The target is a bAvd-like domain-containing protein from Burkholderiales.

Target sequence: MARTQSIHAEAGMHRKLVLFATQLEGYLMHFPHCHKYTLTQAIRQAYVDVYNLVTECQKRYHKKTTLTQLDVRHEQLRMLINLAHELKLFDYSAGRKDNELPGEHRHLVLSRMVDELGRMIGGWLKSEILGPEPLNAVEA

Starting binder sequence: DDEEEILEEAAIEYSDLLDELWGEMEPVISSGDDDSRYYFSKKMYYKAIKFFKRFRRRRRRRRRQ

Folding the sequences together gives this model.
């Protein structure tokens, strides 16, 4: 049962990654050109790295090290998205800055998605640590 | 072309800044200390925002010339 739930969670993670990528790119395409080779590129690369690490984790038999790398890279992605919010970059839509404050909503949408991914990664890492260790008497 | 040169210079400088920050991040995450992680995140934001403020001023200066 725990093994079946872990496999289901892995399939759910891939779906969530695709949904996140779709939303992320929809917002990133409106960022001002002056950030193209710095922050925007860094966000895109961080996402690609997260996606590749998930794929690698799914193929490795011993995956604790790769899951730790995934956890770190996901945190880096979250920090870069929050930086974009601090720089007001989510305020741009259709190539121009809106009069309303839709950027807070766009950032909130991405933050919820990235936090959901983080909880799934954390659960996956916890399952990998606890599952393969025999006679684990440590509390929860 | 002057604008594109400035962006390419910034890309190299920003990549170097991120390499430094991410290198500092790894031991902080490995420690598992929530206070150290919070402090690091604040440090990263201050350094990145400062970088983009300097970059914005550099662009403005080049445009005037």
């Amino acid at each position: 049962m725990a093994r079946t739930q872990s496999i289901h969670a892995e399939a759910g993670m891939h779906r969530k990654l695709v949904l996140f990528a779709t939303q992320l790119e929809g917002y990133l395409m409106h960022f001002p050109h002056c950030h193209k080779y710095t922050l925007t590129q860094a966000i895109r690369q961080a996402y690609v790295d997260v996606y590749n690490l998930v794929t690698e984790c799914q193929k490795r038999y011993h995956k604790k090290t790769t899951l730790t790398q995934l956890d770190v890279r996901h945190e880096q992605l979250r920090m870069l998205i929050n930086l974009a919010h601090e720089l007001k970059l989510f305020d741009y839509s259709a190539g121009r800055k809106d009069n309303e404050l839709p950027g807070e909503h766009r950032h909130l949408v991405l933050s919820r998605m990235v936090d959901e991914l983080g909880r799934m990664i954390g659960g996956w890492l916890k399952s990998e640590i606890l599952g393969p260790e025999p006679l684990n008497a440590v509390e929860a | 072309d002057d604008e594109e040169e400035i962006l390419e210079e910034a890309a190299i400088e920003y990549s170097d800044l991120l390499d430094e920050l991410w290198g500092e991040m790894e031991p902080v995450i490995s420690s598992g200390d929530d206070d150290s992680r919070y402090y690091f995140s604040k440090k990263m934001y201050y350094k990145a925002i400062k970088f983009f403020k300097r970059f914005r001023r550099r662009r403005r200066r080049r445009r005037r010339q």

All structures and changes in binding described here are computational predictions, not experimental observations.

The first candidate changed F to K at position 52, in the binder's second helix, where the phenylalanine rested against the target's H35, T38 and L87. The calculation strongly disfavored it. No reliable binding arrangement emerged, probably because a charged, flexible lysine is a poor substitute for a ring on this partly nonpolar patch.

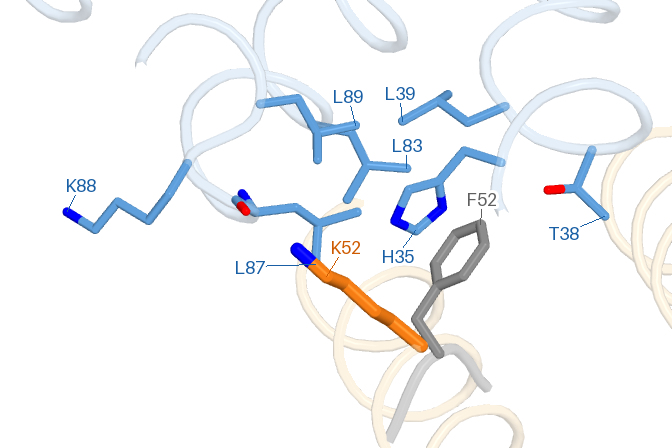
F to K at position 52, overlaid on the earlier pose near H35, T38 and L87, with the old side chain gray, the new one orange and target residues blue. Each close-up shows one of several predicted models, with close polar atoms joined by dashes; the text follows the consensus of the predictions, so the two can differ.

In the binder's first helix, W22 lay against the target's Q76 and L80. Changing W to S at position 22 was expected to hurt badly. The binder could not be placed with confidence, which suggests that it relied on the broad surface of the tryptophan.

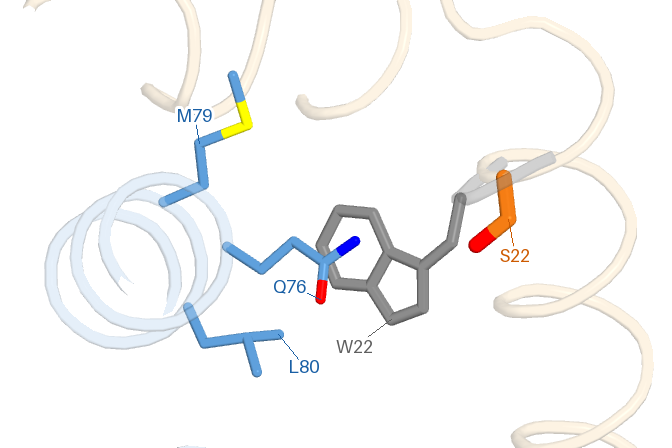
W to S at position 22, overlaid on the earlier pose beside target Q76, M79 and L80.

Next came I to R at position 49, a second-helix site that only grazed the target's L83, E86 and L87. This was heavily disfavored, and the complex became uncertain. Arginine might have paired with E86, but its charge may have been unwelcome beside the leucines.

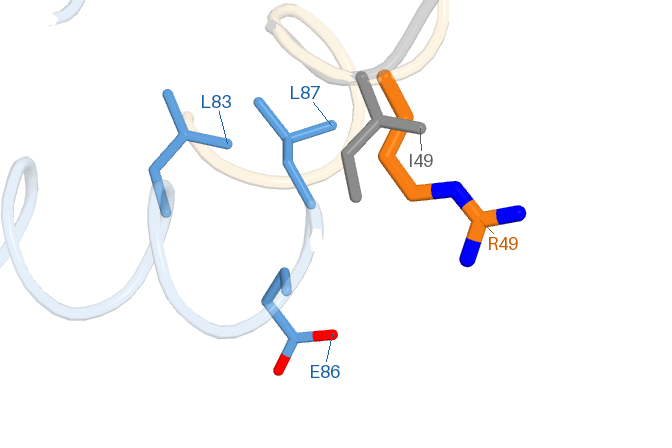
I to R at position 49, overlaid on the earlier pose near target L83, E86 and L87.

Binder A11, in the first helix, sat against the target's Y37. A change of A to M at position 11 was expected to hurt considerably. No dependable pose was found, perhaps because there was room for little more than a methyl group.

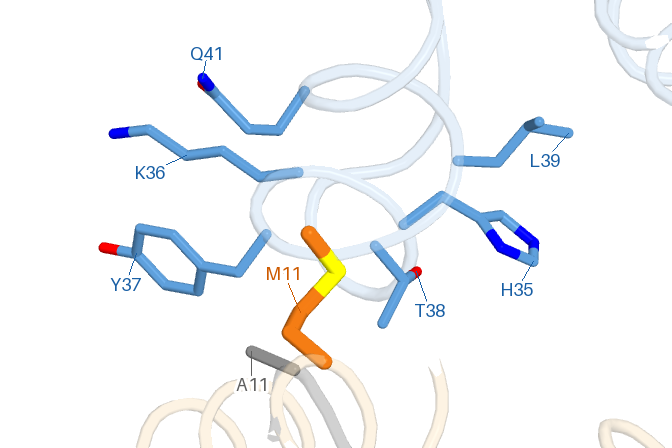
A to M at position 11, overlaid on the earlier pose near target Y37, T38 and Q41.

Another candidate tried I to W at position 49, again at the edge of target L83, E86 and L87. The calculation disfavored it sharply and gave no trustworthy complex. Since a charged and an aromatic replacement had both fared poorly, size may have been the shared problem, despite the isoleucine's light contact.

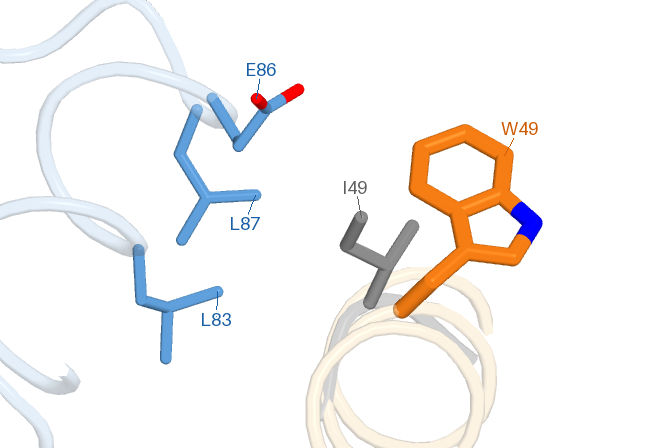
I to W at position 49, overlaid on the earlier pose beside target L83, E86 and L87.

The change of M to N at position 25 replaced a first-helix side chain lying along the target's E75, Q76 and M79. It was expected to hurt greatly, and the binder's placement became doubtful. Short, polar asparagine presumably could not reproduce methionine's pliable, nonpolar fit.

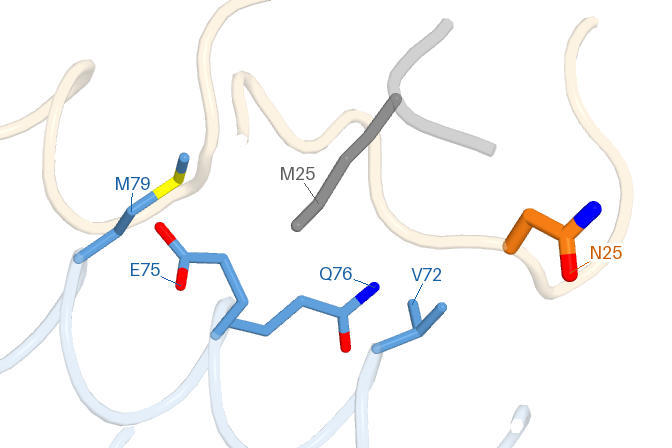
M to N at position 25, overlaid on the earlier pose near target E75, Q76 and M79.

One candidate combined E to W at position 4, A to N at position 11 and Y to R at position 14. Binder E4 had hydrogen-bonded to and leaned on target Y37, A11 had touched the same tyrosine, and Y14 had met target T38. The set was strongly disfavored. Without a credible pose, no single change could be blamed.

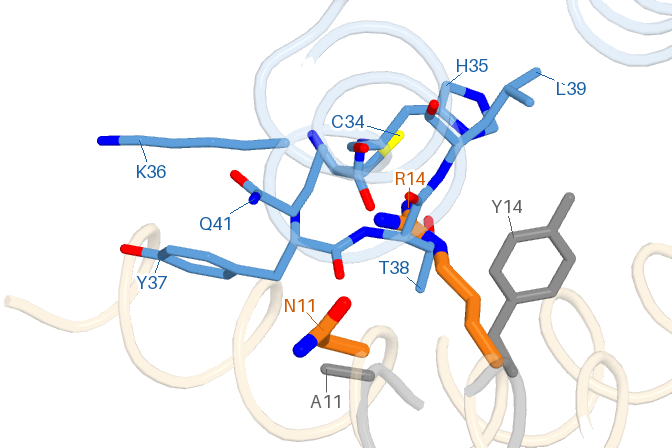
Y to R at position 14 and A to N at position 11, overlaid on the earlier pose near target Y37 and T38.

The next combined M to Y at position 25, Y to L at position 45 and F to L at position 55. Binder M25 had lain along target E75, Q76 and M79. In the second helix, Y45 had covered target M79, N82 and L83, with a hydrogen bond to N82, and F55 had touched C34. The calculation disfavored this candidate. Y25 and L55 made no lasting contact, and L45 kept only L83. Although binder W22 gained target M79, I29 lost V72 and F40 lost M79. The thinner interface probably explained the result, but the changes could not be separated.

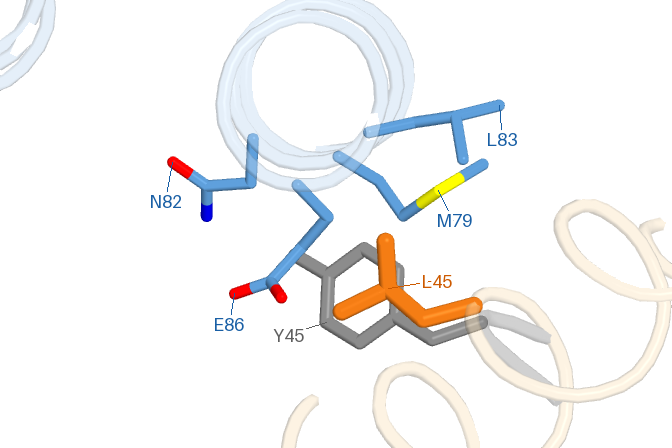
Y to L at position 45, with target M79, N82, L83 and E86.

L to F at position 18, R to W at position 37 and Y to R at position 45 were then made together. Binder L18 had brushed target A42 and L80, R37 had no stable partner, and Y45 had spanned M79, N82 and L83. The combination was expected to hurt severely and yielded no convincing complex. Losing the tyrosine may have contributed, though its share was unknown.

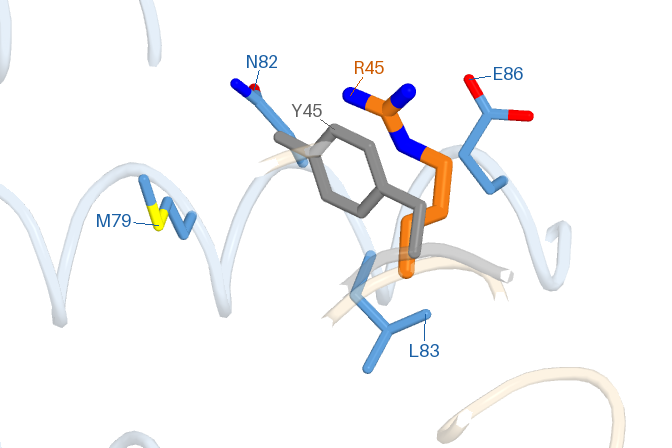
Y to R at position 45, overlaid on the earlier pose near target M79, N82 and L83.

A single change, Y to P at position 45, removed that same ring and its hydrogen bond to target N82. It was disfavored by the calculation. Proline had no persistent target contact, while binder R37 gained a salt bridge to target D71. The new pair evidently did not make up for the tyrosine, and proline may also have strained the helix.

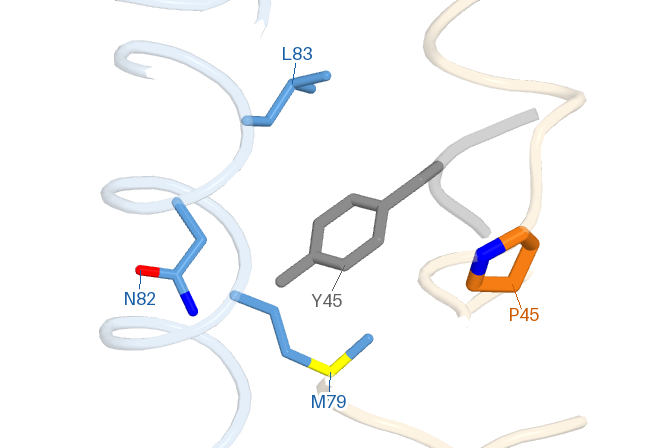
Y to P at position 45, with target M79, N82 and L83.

Changing Y to L at position 14 replaced the first-helix ring that rested on target T38. This was expected to hurt substantially. The pose was no longer reliable, hinting that a branched nonpolar side chain could not stand in for a flat aromatic one.

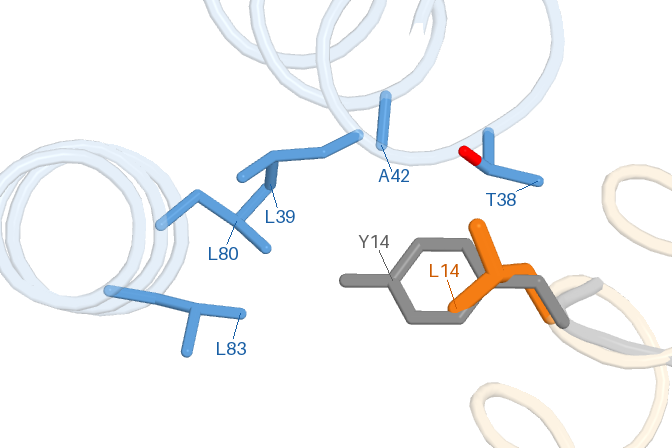
Y to L at position 14, overlaid on the earlier pose near target T38, L39 and L83.

With W to T at position 22, the tryptophan against target Q76 and L80 was exchanged again. The calculation strongly disfavored the change and could not settle on a pose. Like serine, threonine was probably too small and polar to cover this surface.

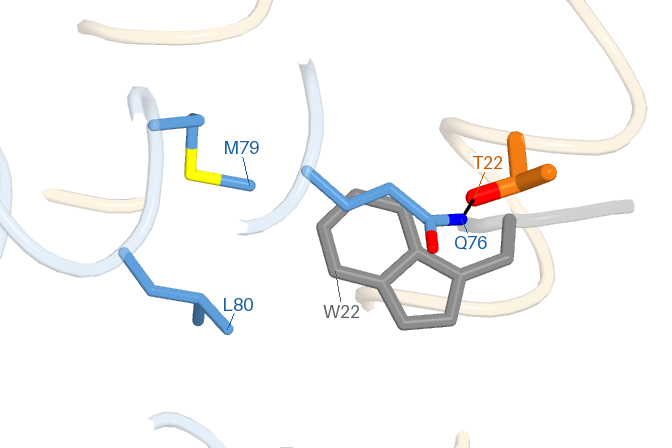
W to T at position 22, with target Q76, M79 and L80.

Binder S41, in the second helix, scarcely reached target M79. The change of S to R at position 41 was favored by the calculation. Arginine formed a salt bridge with target E75 and lay against M79, and these gains apparently outweighed the nearby positive charge of target R78. This candidate replaced the starting binder as the best design so far.

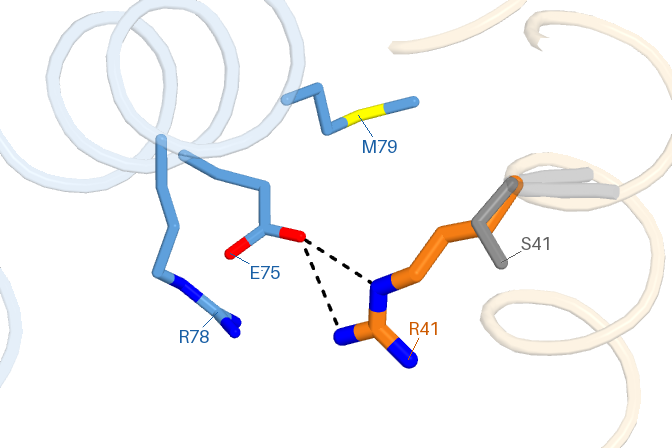
S to R at position 41, with target E75, R78 and M79.

On that background, A to M at position 11 was tried again, at the contact with target Y37. It was expected to hurt badly. Methionine still touched Y37, and binder R37 paired with target D71, but binder E4 lost its hydrogen bond to Y37 and L7 lost its contact with that ring. The larger side chain seemed to push its neighbors away.

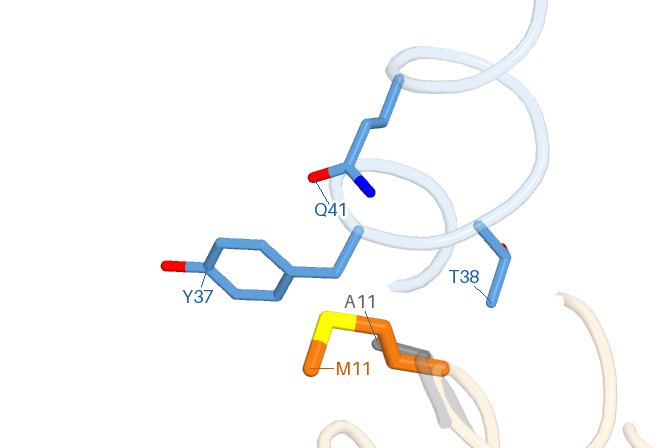
A to M at position 11, with target Y37, T38 and Q41.

Binder L7, in the first helix, nestled against target H33, C34 and Y37. Changing L to A at position 7 was heavily disfavored. Alanine only skimmed Y37, so the leucine's reach was likely needed to fill this corner.

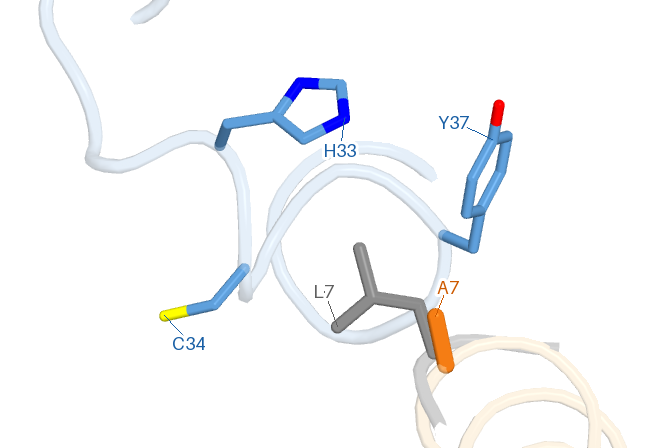
L to A at position 7, with target H33, C34 and Y37.

Y to F at position 14 took the hydroxyl off the ring touching target T38. This was expected to help. Phenylalanine kept T38 and added L39, while binder L18 settled against target L80. Taken with the leucine result, this suggested that the site suited an aromatic ring without a polar tip. The candidate, still carrying R41, became the best design so far.

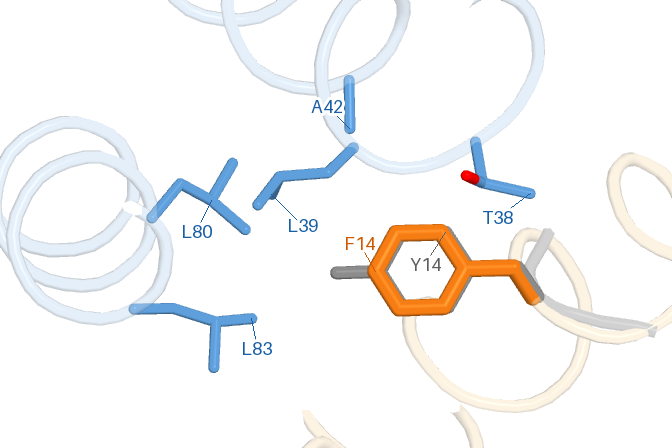
Y to F at position 14, with target T38, L39, L80 and L83.

A further candidate joined L to F at position 21, M to F at position 44 and A to G at position 48. Binder L21, in the first helix, had no regular target contact, while in the second helix M44 touched target M79 and A48 touched L83. The calculation favored the set. F21 remained unengaged, F44 covered both M79 and L83, and G48 was only lightly in touch with L83. Binder F14 also reached L83, and E26 met target T68 and V72. Glycine may have made room for the rings, but no change could be credited alone. All three were carried into the best design so far.

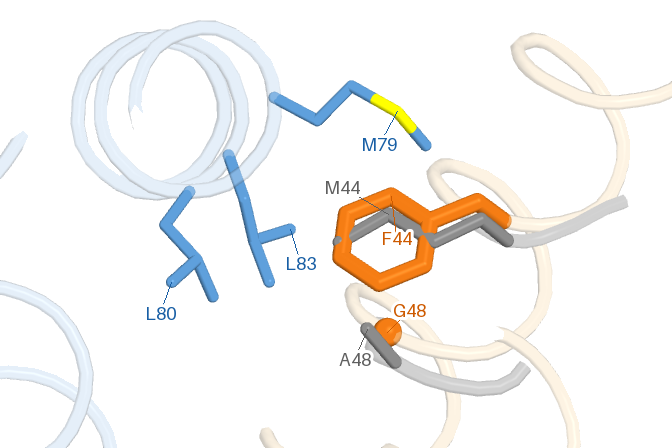
M to F at position 44 and A to G at position 48, with target M79, L80 and L83.

E to W at position 4, on its own, replaced the glutamate hydrogen-bonded to target Y37. It was expected to make little difference. Tryptophan stacked against Y37, but binder L7 lost that residue and E26 lost target T68. Gains and losses may have roughly cancelled, and E4 was retained.

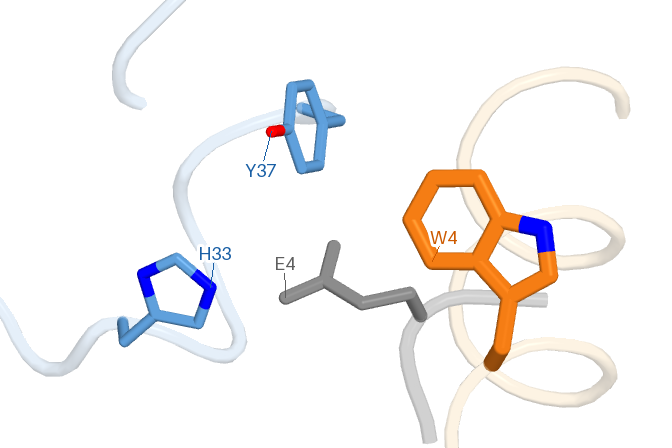
E to W at position 4, with target H33 and Y37.

The best design overall thus carried F14, F21, R41, F44 and G48. The calculation strongly favored it over the starting binder and modelled its interface with confidence.

Final binder sequence: DDEEEILEEAAIEFSDLLDEFWGEMEPVISSGDDDSRYYFRKKFYYKGIKFFKRFRRRRRRRRRQ

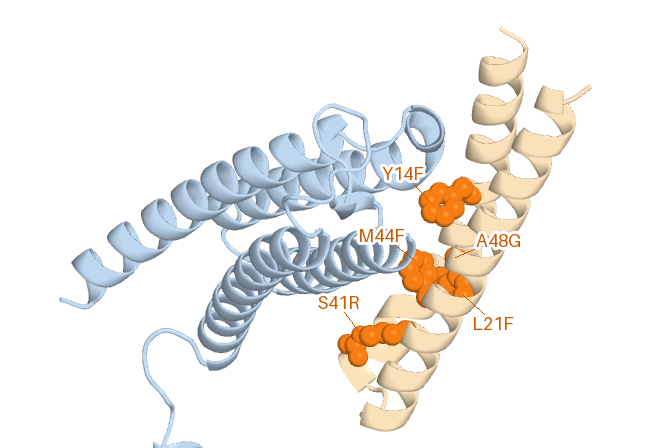
The final complex, with the target pale blue, the binder pale orange and side chains that differ from the start as orange spheres.

For this target, the predictions favored broad, largely nonpolar coverage of two helical patches. Around target H33 to L39, they preferred a binder with leucine at position 7, a small alanine at 11 and phenylalanine at 14 and 52. Along target E75 to L87, they favored tryptophan at binder position 22, a flexible methionine at 25, tyrosine at 45 to reach N82, and arginine at 41 to pair with E75. F44 with G48 was supported only as part of a set with F21, and position 4 accepted either glutamate or tryptophan. The predictions argued against adding bulk at 11 or 49, shrinking 7 or 22, giving up the ring at 14 or 45, and placing asparagine at 25 or lysine at 52.